# Antibody Fv variants against integrase

The binder covers a mostly helical surface of integrase, where tryptophans and leucines form nonpolar patches around a short loop. All structures and binding effects described here come from computation rather than measurement.

Target sequence: MLPKLAQEIRRDHGRAVADLSPQALRDEVARSHDHAAYALKITYLPTLVAWIKADVAWARGLRSNPTADLWIRRSTTPSLTAADLLAPLGR

Starting Fv: VH: EVQLVQSGAEVKKPGSSVKVSCKASGGSFSNRPYSWVRQAPGQGLEWMGGILAALDYTNYAQKFQGRVTITADESTSTAYMELSSLRSEDTAVYYCARRPGVFLHYLDSWGQGTLVTVSS VL: NFMLTQPHSVSESPGKTVTISCTRSSGSRGILIVYWYQQRPGSAPTTVIYRNDERPSGVPDRFSGSIDSSSNSASLTISGLKTEDEADYYCQSFEISTDYLVFGGGTKLTVL

Modelled complex:
Amino acid sequence: MLPKLAQEIRRDHGRAVADLSPQALRDEVARSHDHAAYALKITYLPTLVAWIKADVAWARGLRSNPTADLWIRRSTTPSLTAADLLAPLGR
Amino acid sequence: EVQLVQSGAEVKKPGSSVKVSCKASGGSFSNRPYSWVRQAPGQGLEWMGGILAALDYTNYAQKFQGRVTITADESTSTAYMELSSLRSEDTAVYYCARRPGVFLHYLDSWGQGTLVTVSS
Amino acid sequence: NFMLTQPHSVSESPGKTVTISCTRSSGSRGILIVYWYQQRPGSAPTTVIYRNDERPSGVPDRFSGSIDSSSNSASLTISGLKTEDEADYYCQSFEISTDYLVFGGGTKLTVL
Repeated sequence: MLPKLAQEIRRDHGRAVADLSPQALRDEVARSHDHAAYALKITYLPTLVAWIKADVAWARGLRSNPTADLWIRRSTTPSLTAADLLAPLGR
Repeated sequence: EVQLVQSGAEVKKPGSSVKVSCKASGGSFSNRPYSWVRQAPGQGLEWMGGILAALDYTNYAQKFQGRVTITADESTSTAYMELSSLRSEDTAVYYCARRPGVFLHYLDSWGQGTLVTVSS
Repeated sequence: NFMLTQPHSVSESPGKTVTISCTRSSGSRGILIVYWYQQRPGSAPTTVIYRNDERPSGVPDRFSGSIDSSSNSASLTISGLKTEDEADYYCQSFEISTDYLVFGGGTKLTVL
């Protein structure tokens, strides 16, 4: 899952990750995944994938955003909350 | 559609404080971020900070950290901005404005502006 | 924090086309999303472009926005210029990690 996700990010957001080697990009995807899945409890796979893609494209911006962090951590439905936050970004 | 109505113009002496209010009507208040933006005469727009009342979250531009306090009263749907230790260069029109959502980082509704004049 | 640079002023004749640039400072990374505001004298700003190239309801289709990722910049283009387009125009972006809003310095558009 994560190596294929890194390839999709390079394909779709190459400029945003142009400063990252292939290994560095895989490492960022893994860190984004671990934070989203284990700290934020985002368990619904389509939302988790979308979150990782957005986070890596913002140079780890989503996991650093204090409003999103507070909103998701306080939610009893983290995956739904994350999906609602992502909707404006994903269009 | 939300309307934002601000308090009236003020004339202040250097060293004093000003508190501007912004009452929202016709829309949600607590779940929308509100920002304060100022504009000195003949100058551009300058973001000062914002508040999201539902999360008790405030954020201030570094330039104003320590001088600005932004608060909200959810029961009256009113945001406040207080700027302390006023100087003549704080003379500006102060706007409140609303973001339509957490990751919608534009201002879709603006108050009419409040002129604050700082002179001795 | 990053800065957004706009030309101080631009001018053009009625019926012609003008483009106002907005360049994000070097060293910034990530997706660039830009909003555009029009401000007439004595009035609060109004949104004319959001999300780089989308027009709010009521904004004429002669207003268009674009992004150029290779030059880290955005543009507002106004075709078929009318005298009522004379105003100040601001681009705005944001820093996702802090939720800071960042405005460009503004561009005065004069319609001759």

Binder residues are marked HC (heavy chain) or LC (light chain), and unmarked residues belong to the target. Numbering runs sequentially along each chain. Each step mutates the template, meaning the best design so far.

At the start, CDR-H2 lies along the helix bearing P66, T67, L70 and W71. CDR-H3 reaches toward L62, L85 and L89, while the light chain meets W58, N65 and P88.

Step 1. The mutation is F to Y at HC position 103, in CDR-H3, where the phenylalanine sits against L62, N65, A68, L85 and L89. The predicted outcome is a less stable complex, so the template stays. The variant cannot be placed reliably on the target. A plausible cause is the cost of burying a hydroxyl among mostly nonpolar side chains.

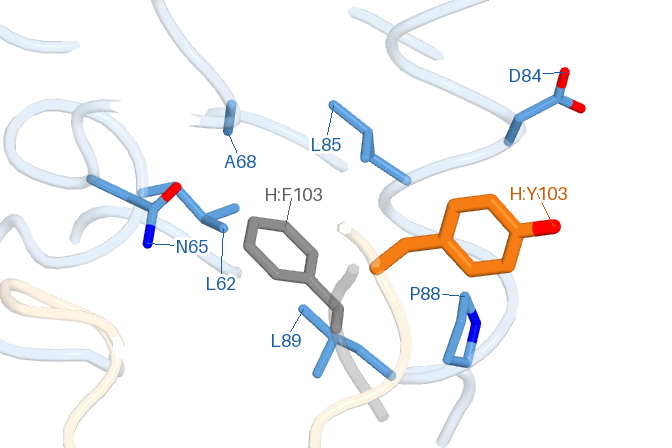
F to Y at HC position 103, with the old side chain in gray, the new one in orange, and target residues including L62, L85 and L89 in blue. Throughout, dashed lines are the polar contacts of just the one model drawn; the text goes by what most predictions agree on, which may be fewer bonds.

Step 2. R to D at LC position 51, in CDR-L2, replaces an arginine that touches P88 and R91 and hydrogen bonds to the P88 backbone. This is predicted to weaken binding and is dropped. No dependable pose emerges, but aspartate is shorter and cannot donate that hydrogen bond, which may account for the loss.

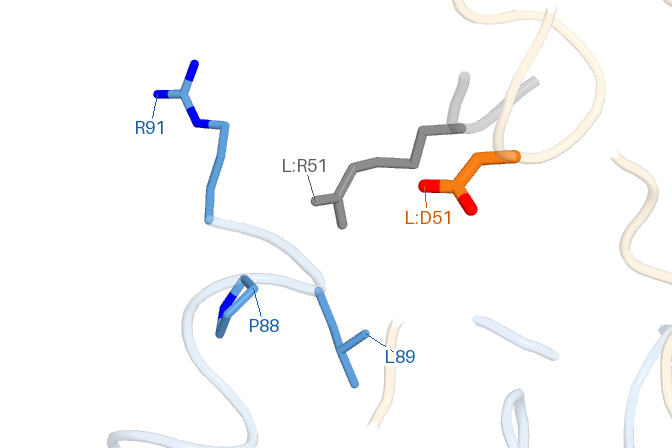
R to D at LC position 51, with target P88, L89 and R91.

Step 3. N to D at HC position 31, in CDR-H1, alters a residue that only grazes W71. In the model, the binder appears to bind far more tightly, and this variant becomes the template. The aspartate also just grazes W71, so its own contacts do not explain the gain. Elsewhere, HC Y57 picks up L70, HC V102 picks up W71, and the backbones of LC I31 and W58 form a hydrogen bond, while some light-chain contacts with R15, A57 and W58 disappear.

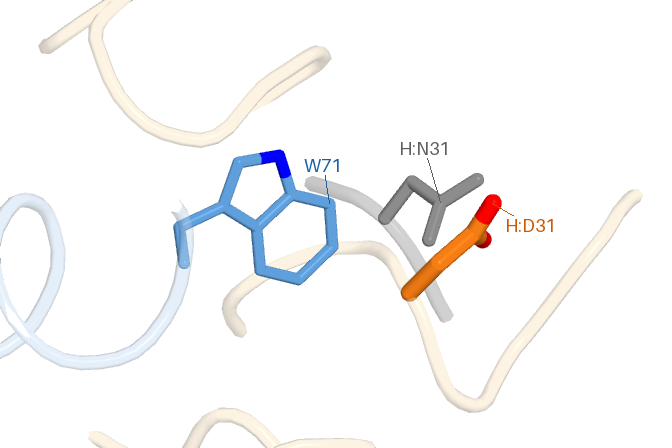
N to D at HC position 31, beside target W71.

Step 4. F to Y at LC position 94, in CDR-L3, adds a hydroxyl to a ring that rests on L89 in the current template. We'd expect weaker binding from this variant, so phenylalanine stays. The tyrosine scarcely reaches L89, although LC R29 gains contact with R60. The hydroxyl probably makes the ring a poorer fit against this nonpolar surface.

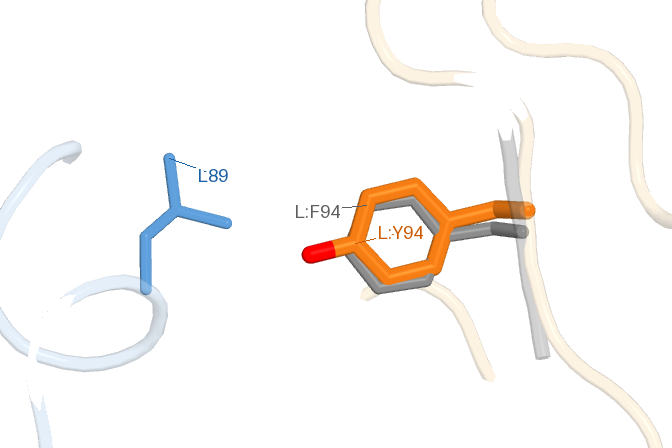
F to Y at LC position 94, beside target L89.

Step 5. R to F at LC position 51 exchanges the arginine, now lying against P88, for an aromatic ring. The resulting binder is predicted to grip less firmly than the template and is set aside. The phenylalanine meets P66 instead, on a different helix, which suggests that a rigid ring does not preserve the arginine's fit near P88.

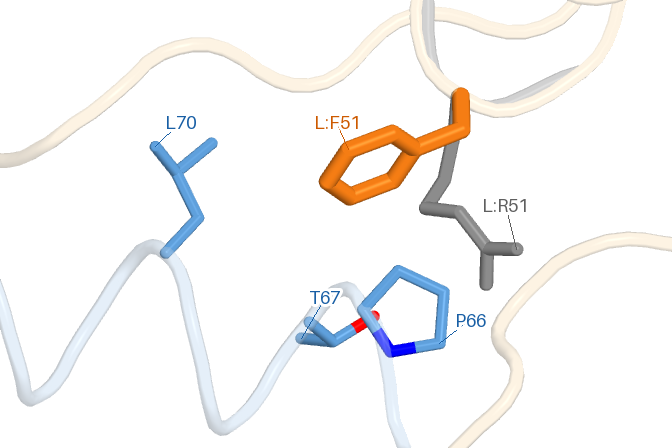
R to F at LC position 51, with the old binder overlaid on the new pose near target P66, T67 and L70.

Step 6. D to H at LC position 99, in CDR-L3, replaces a carboxylate that hydrogen bonds to N65 and T67. The computed outcome is a much less stable complex, and the aspartate is retained. The binder shifts, leaving histidine against P88 and L89 with a hydrogen bond to the L85 backbone. HC L55 and HC Y57 lose L70, and LC I31 loses its backbone bond to W58. The aspartate likely helps hold the whole binder in register.

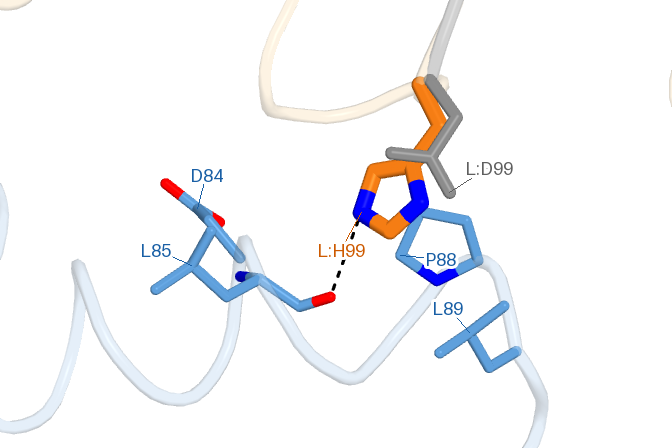
D to H at LC position 99, with the old binder overlaid on the new pose near target L85, P88 and L89.

Step 7. R to M at LC position 51 puts a flexible, uncharged side chain where arginine contacts P88. Our screen predicts weaker binding, so the template is unchanged. Methionine still touches P88, implying that this packing alone is not enough. Aspartate, phenylalanine and methionine all lack arginine's positive charge and side-chain hydrogen-bond donors, which may suit the backbone carbonyls at the end of this target helix.

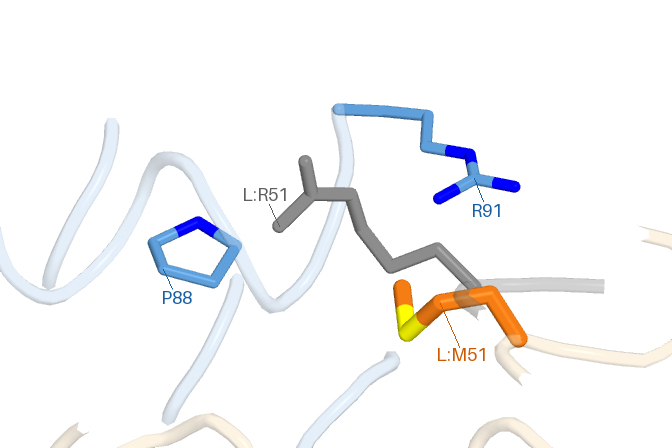
R to M at LC position 51, with target P88 and R91.

Step 8. L to W at HC position 55, in CDR-H2, enlarges a residue nestled among T67, L70 and W71. The modelled binder appears to bind far less tightly, and leucine stays. Tryptophan contacts W71 and R74 but gives up T67 and L70. Although LC I96 gains A59, HC L52 loses W71, HC V102 loses L85 and HC L104 loses P88. The bulky indole seems to pry neighboring heavy-chain residues off the target.

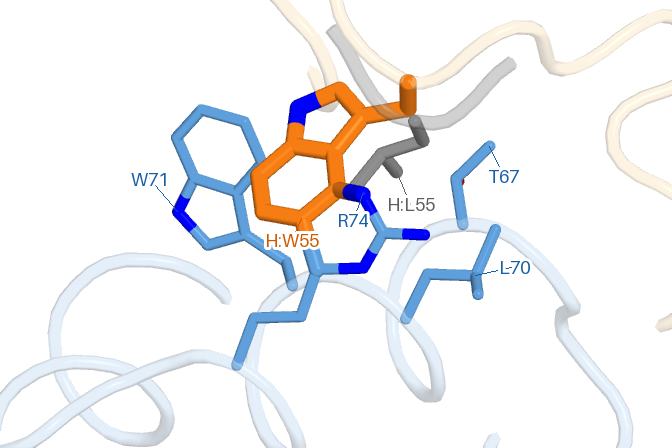
L to W at HC position 55, with target T67, L70, W71 and R74.

Step 9. I to N at LC position 96, in CDR-L3, changes a residue that touches G61, L62 and L89 and bonds to N65 through its backbone. Binding is expected to be weaker than the template's, and the mutation is not kept. The pose moves, and asparagine hydrogen bonds to the G61 backbone. The heavy chain gains contacts with W71 and N65, but HC Y57 leaves L70 and LC I31 leaves W58. The new polar bond apparently cannot repay the lost nonpolar packing.

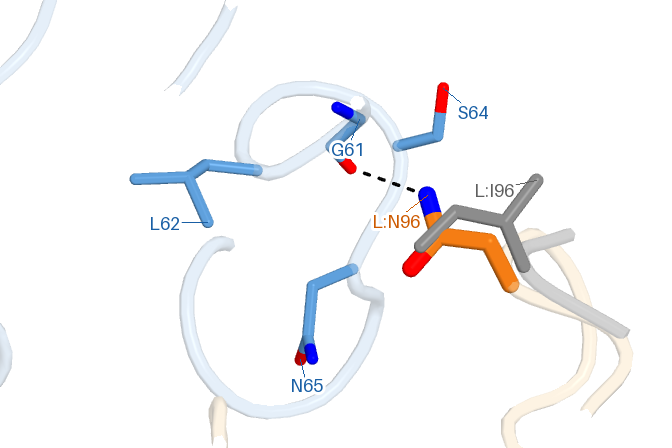
I to N at LC position 96, with the old binder overlaid on the new pose near target G61, L62 and N65.

Step 10. L to D at HC position 55 places a charge where leucine meets T67, L70 and W71. This yields a binder with a much weaker predicted grip, so the template stands. Its pose is too uncertain to assign contacts. A carboxylate probably gains little for shedding water on this patch, and together with step 8 the result points to a need for moderate nonpolar bulk.

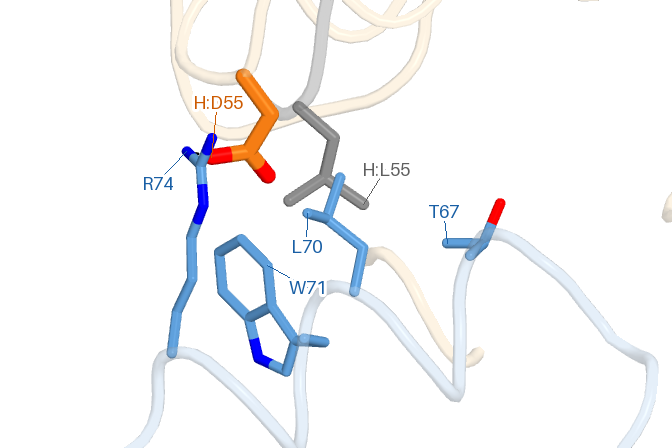
L to D at HC position 55, with target T67, L70, W71 and R74.

Step 11. F to L at HC position 103 trims the side chain that contacts L62, N65, A68, L85 and L89. The mutation is predicted to stabilize the complex and joins HC D31 in the template. Leucine keeps L62, L85 and L89. HC D31 and HC A54 now settle against W71, and HC L52 against T67, while HC Y57 loses L70, LC I33 loses L89 and LC I31 loses its backbone bond to W58. Unlike tyrosine, leucine is wholly nonpolar, and its smaller size may let the heavy chain seat better.

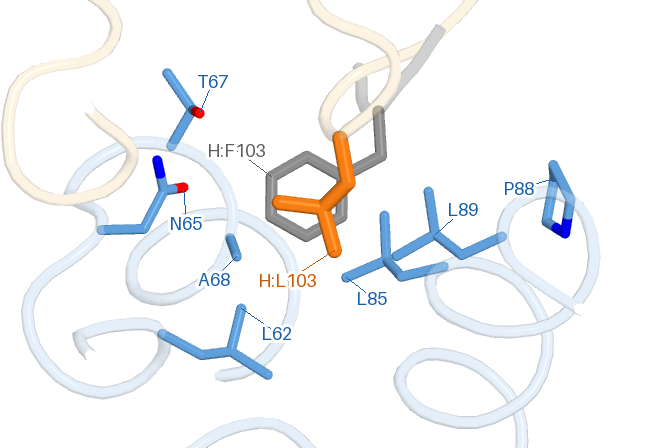
F to L at HC position 103, among target residues including L62, L85 and L89.

Step 12. A to Y at HC position 54, in CDR-H2, puts a large ring where a methyl group touches W71. The calculation predicts weaker binding, so alanine remains. Tyrosine contacts W71 and R74 and adds a hydrogen bond from its backbone to R74, but HC D31 loses W71. Crowding around that tryptophan may outweigh the added contacts.

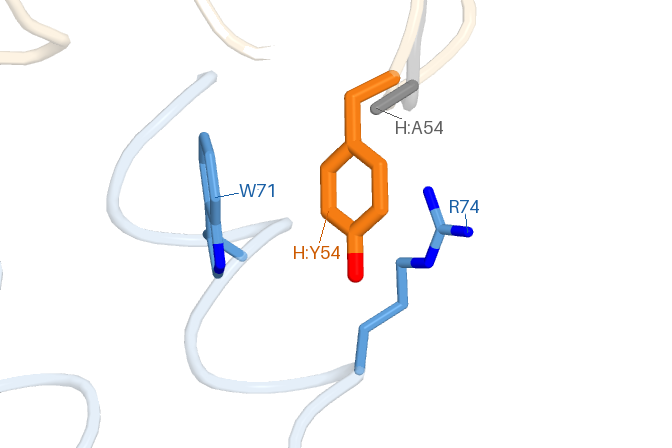
A to Y at HC position 54, with target W71 and R74.

Step 13. D to Y at LC position 99 swaps the hydrogen-bond partner of N65 and T67 for a phenol. In the prediction, the binder appears to hold the target far less tightly, and the mutation is discarded. There is no trustworthy pose to inspect. As with histidine, a ring seems a poor substitute for a compact carboxylate at this polar site.

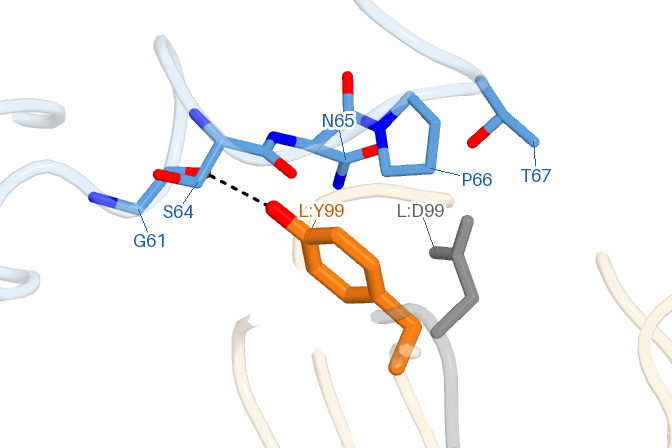
D to Y at LC position 99, near target residues including N65, P66 and T67.

Step 14. I to V at LC position 96 shortens a residue that now touches A59, G61 and L62, with its backbone bonded to N65. We'd expect weaker binding than the template's, so isoleucine stays. Valine preserves A59, L62 and the hydrogen bond but no longer reaches G61. Taken with step 9, this suggests that both length and nonpolar character matter here.

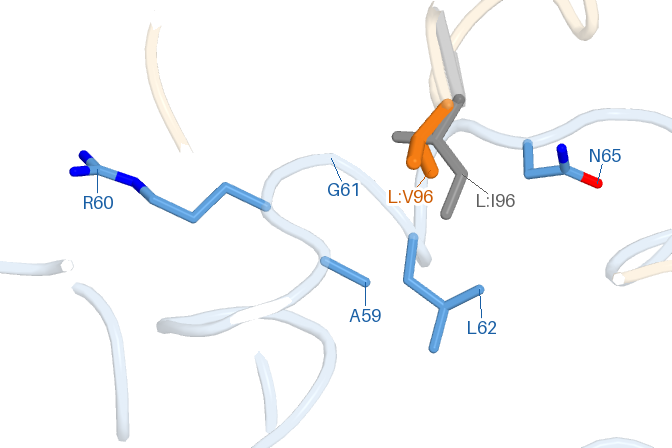
I to V at LC position 96, near target residues including A59, G61, L62 and N65.

Step 15. H to F at HC position 105, in CDR-H3, replaces a histidine that merely brushes N65. The resulting binder is predicted to grip more firmly and becomes the template. Phenylalanine lies against W58, and HC L103 gains W51. LC D99 gains contact with P66 and loses its hydrogen bond to T67. The likely benefit is that a little-used polar ring gives way to a nonpolar one able to cover a target tryptophan.

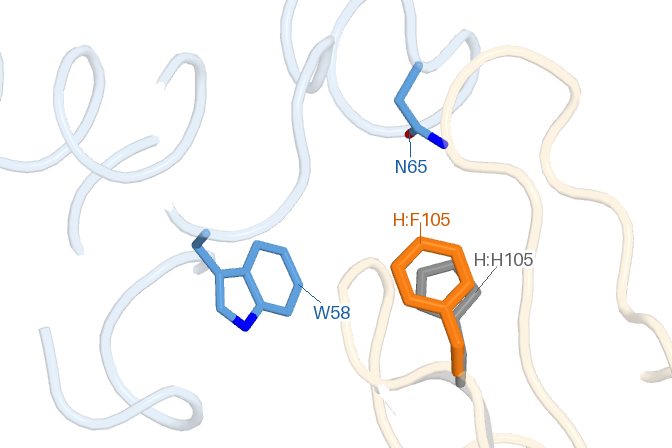
H to F at HC position 105, with target W58 and N65.

The best design overall carries N to D at HC position 31, F to L at HC position 103 and H to F at HC position 105. It is predicted to bind far better than the starting Fv, and its interface is modelled with confidence.

Final Fv: VH: EVQLVQSGAEVKKPGSSVKVSCKASGGSFSDRPYSWVRQAPGQGLEWMGGILAALDYTNYAQKFQGRVTITADESTSTAYMELSSLRSEDTAVYYCARRPGVLLFYLDSWGQGTLVTVSS VL: NFMLTQPHSVSESPGKTVTISCTRSSGSRGILIVYWYQQRPGSAPTTVIYRNDERPSGVPDRFSGSIDSSSNSASLTISGLKTEDEADYYCQSFEISTDYLVFGGGTKLTVL

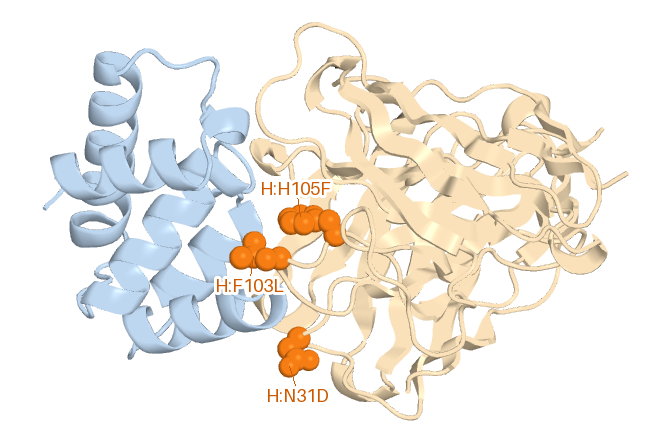
The whole final complex, with the target in pale blue, the binder in pale orange, and the side chains that differ from the start as orange spheres.

Against this target, the predictions favor nonpolar side chains of closely matched size. In CDR-H3, that means leucine at HC 103 against W51, L62, L85 and L89, and phenylalanine at HC 105 against W58. Along the W71 helix, they favor leucine at HC 55, a small residue at HC 54 and aspartate at HC 31, although the aspartate's large benefit has no clear structural explanation. Phenylalanine at LC 94 and isoleucine at LC 96 cover W58 and the adjoining loop.

The predictions also favor keeping two polar anchors: LC D99, bonded to N65, and LC R51, bonded to the P88 backbone. Every replacement tried at either one lowers predicted binding. The largest modelled penalties come from a ring at LC 99 and from tryptophan or aspartate at HC 55. Tyrosine at HC 54, HC 103 or LC 94 is also disfavored, as is a shorter or polar side chain at LC 96.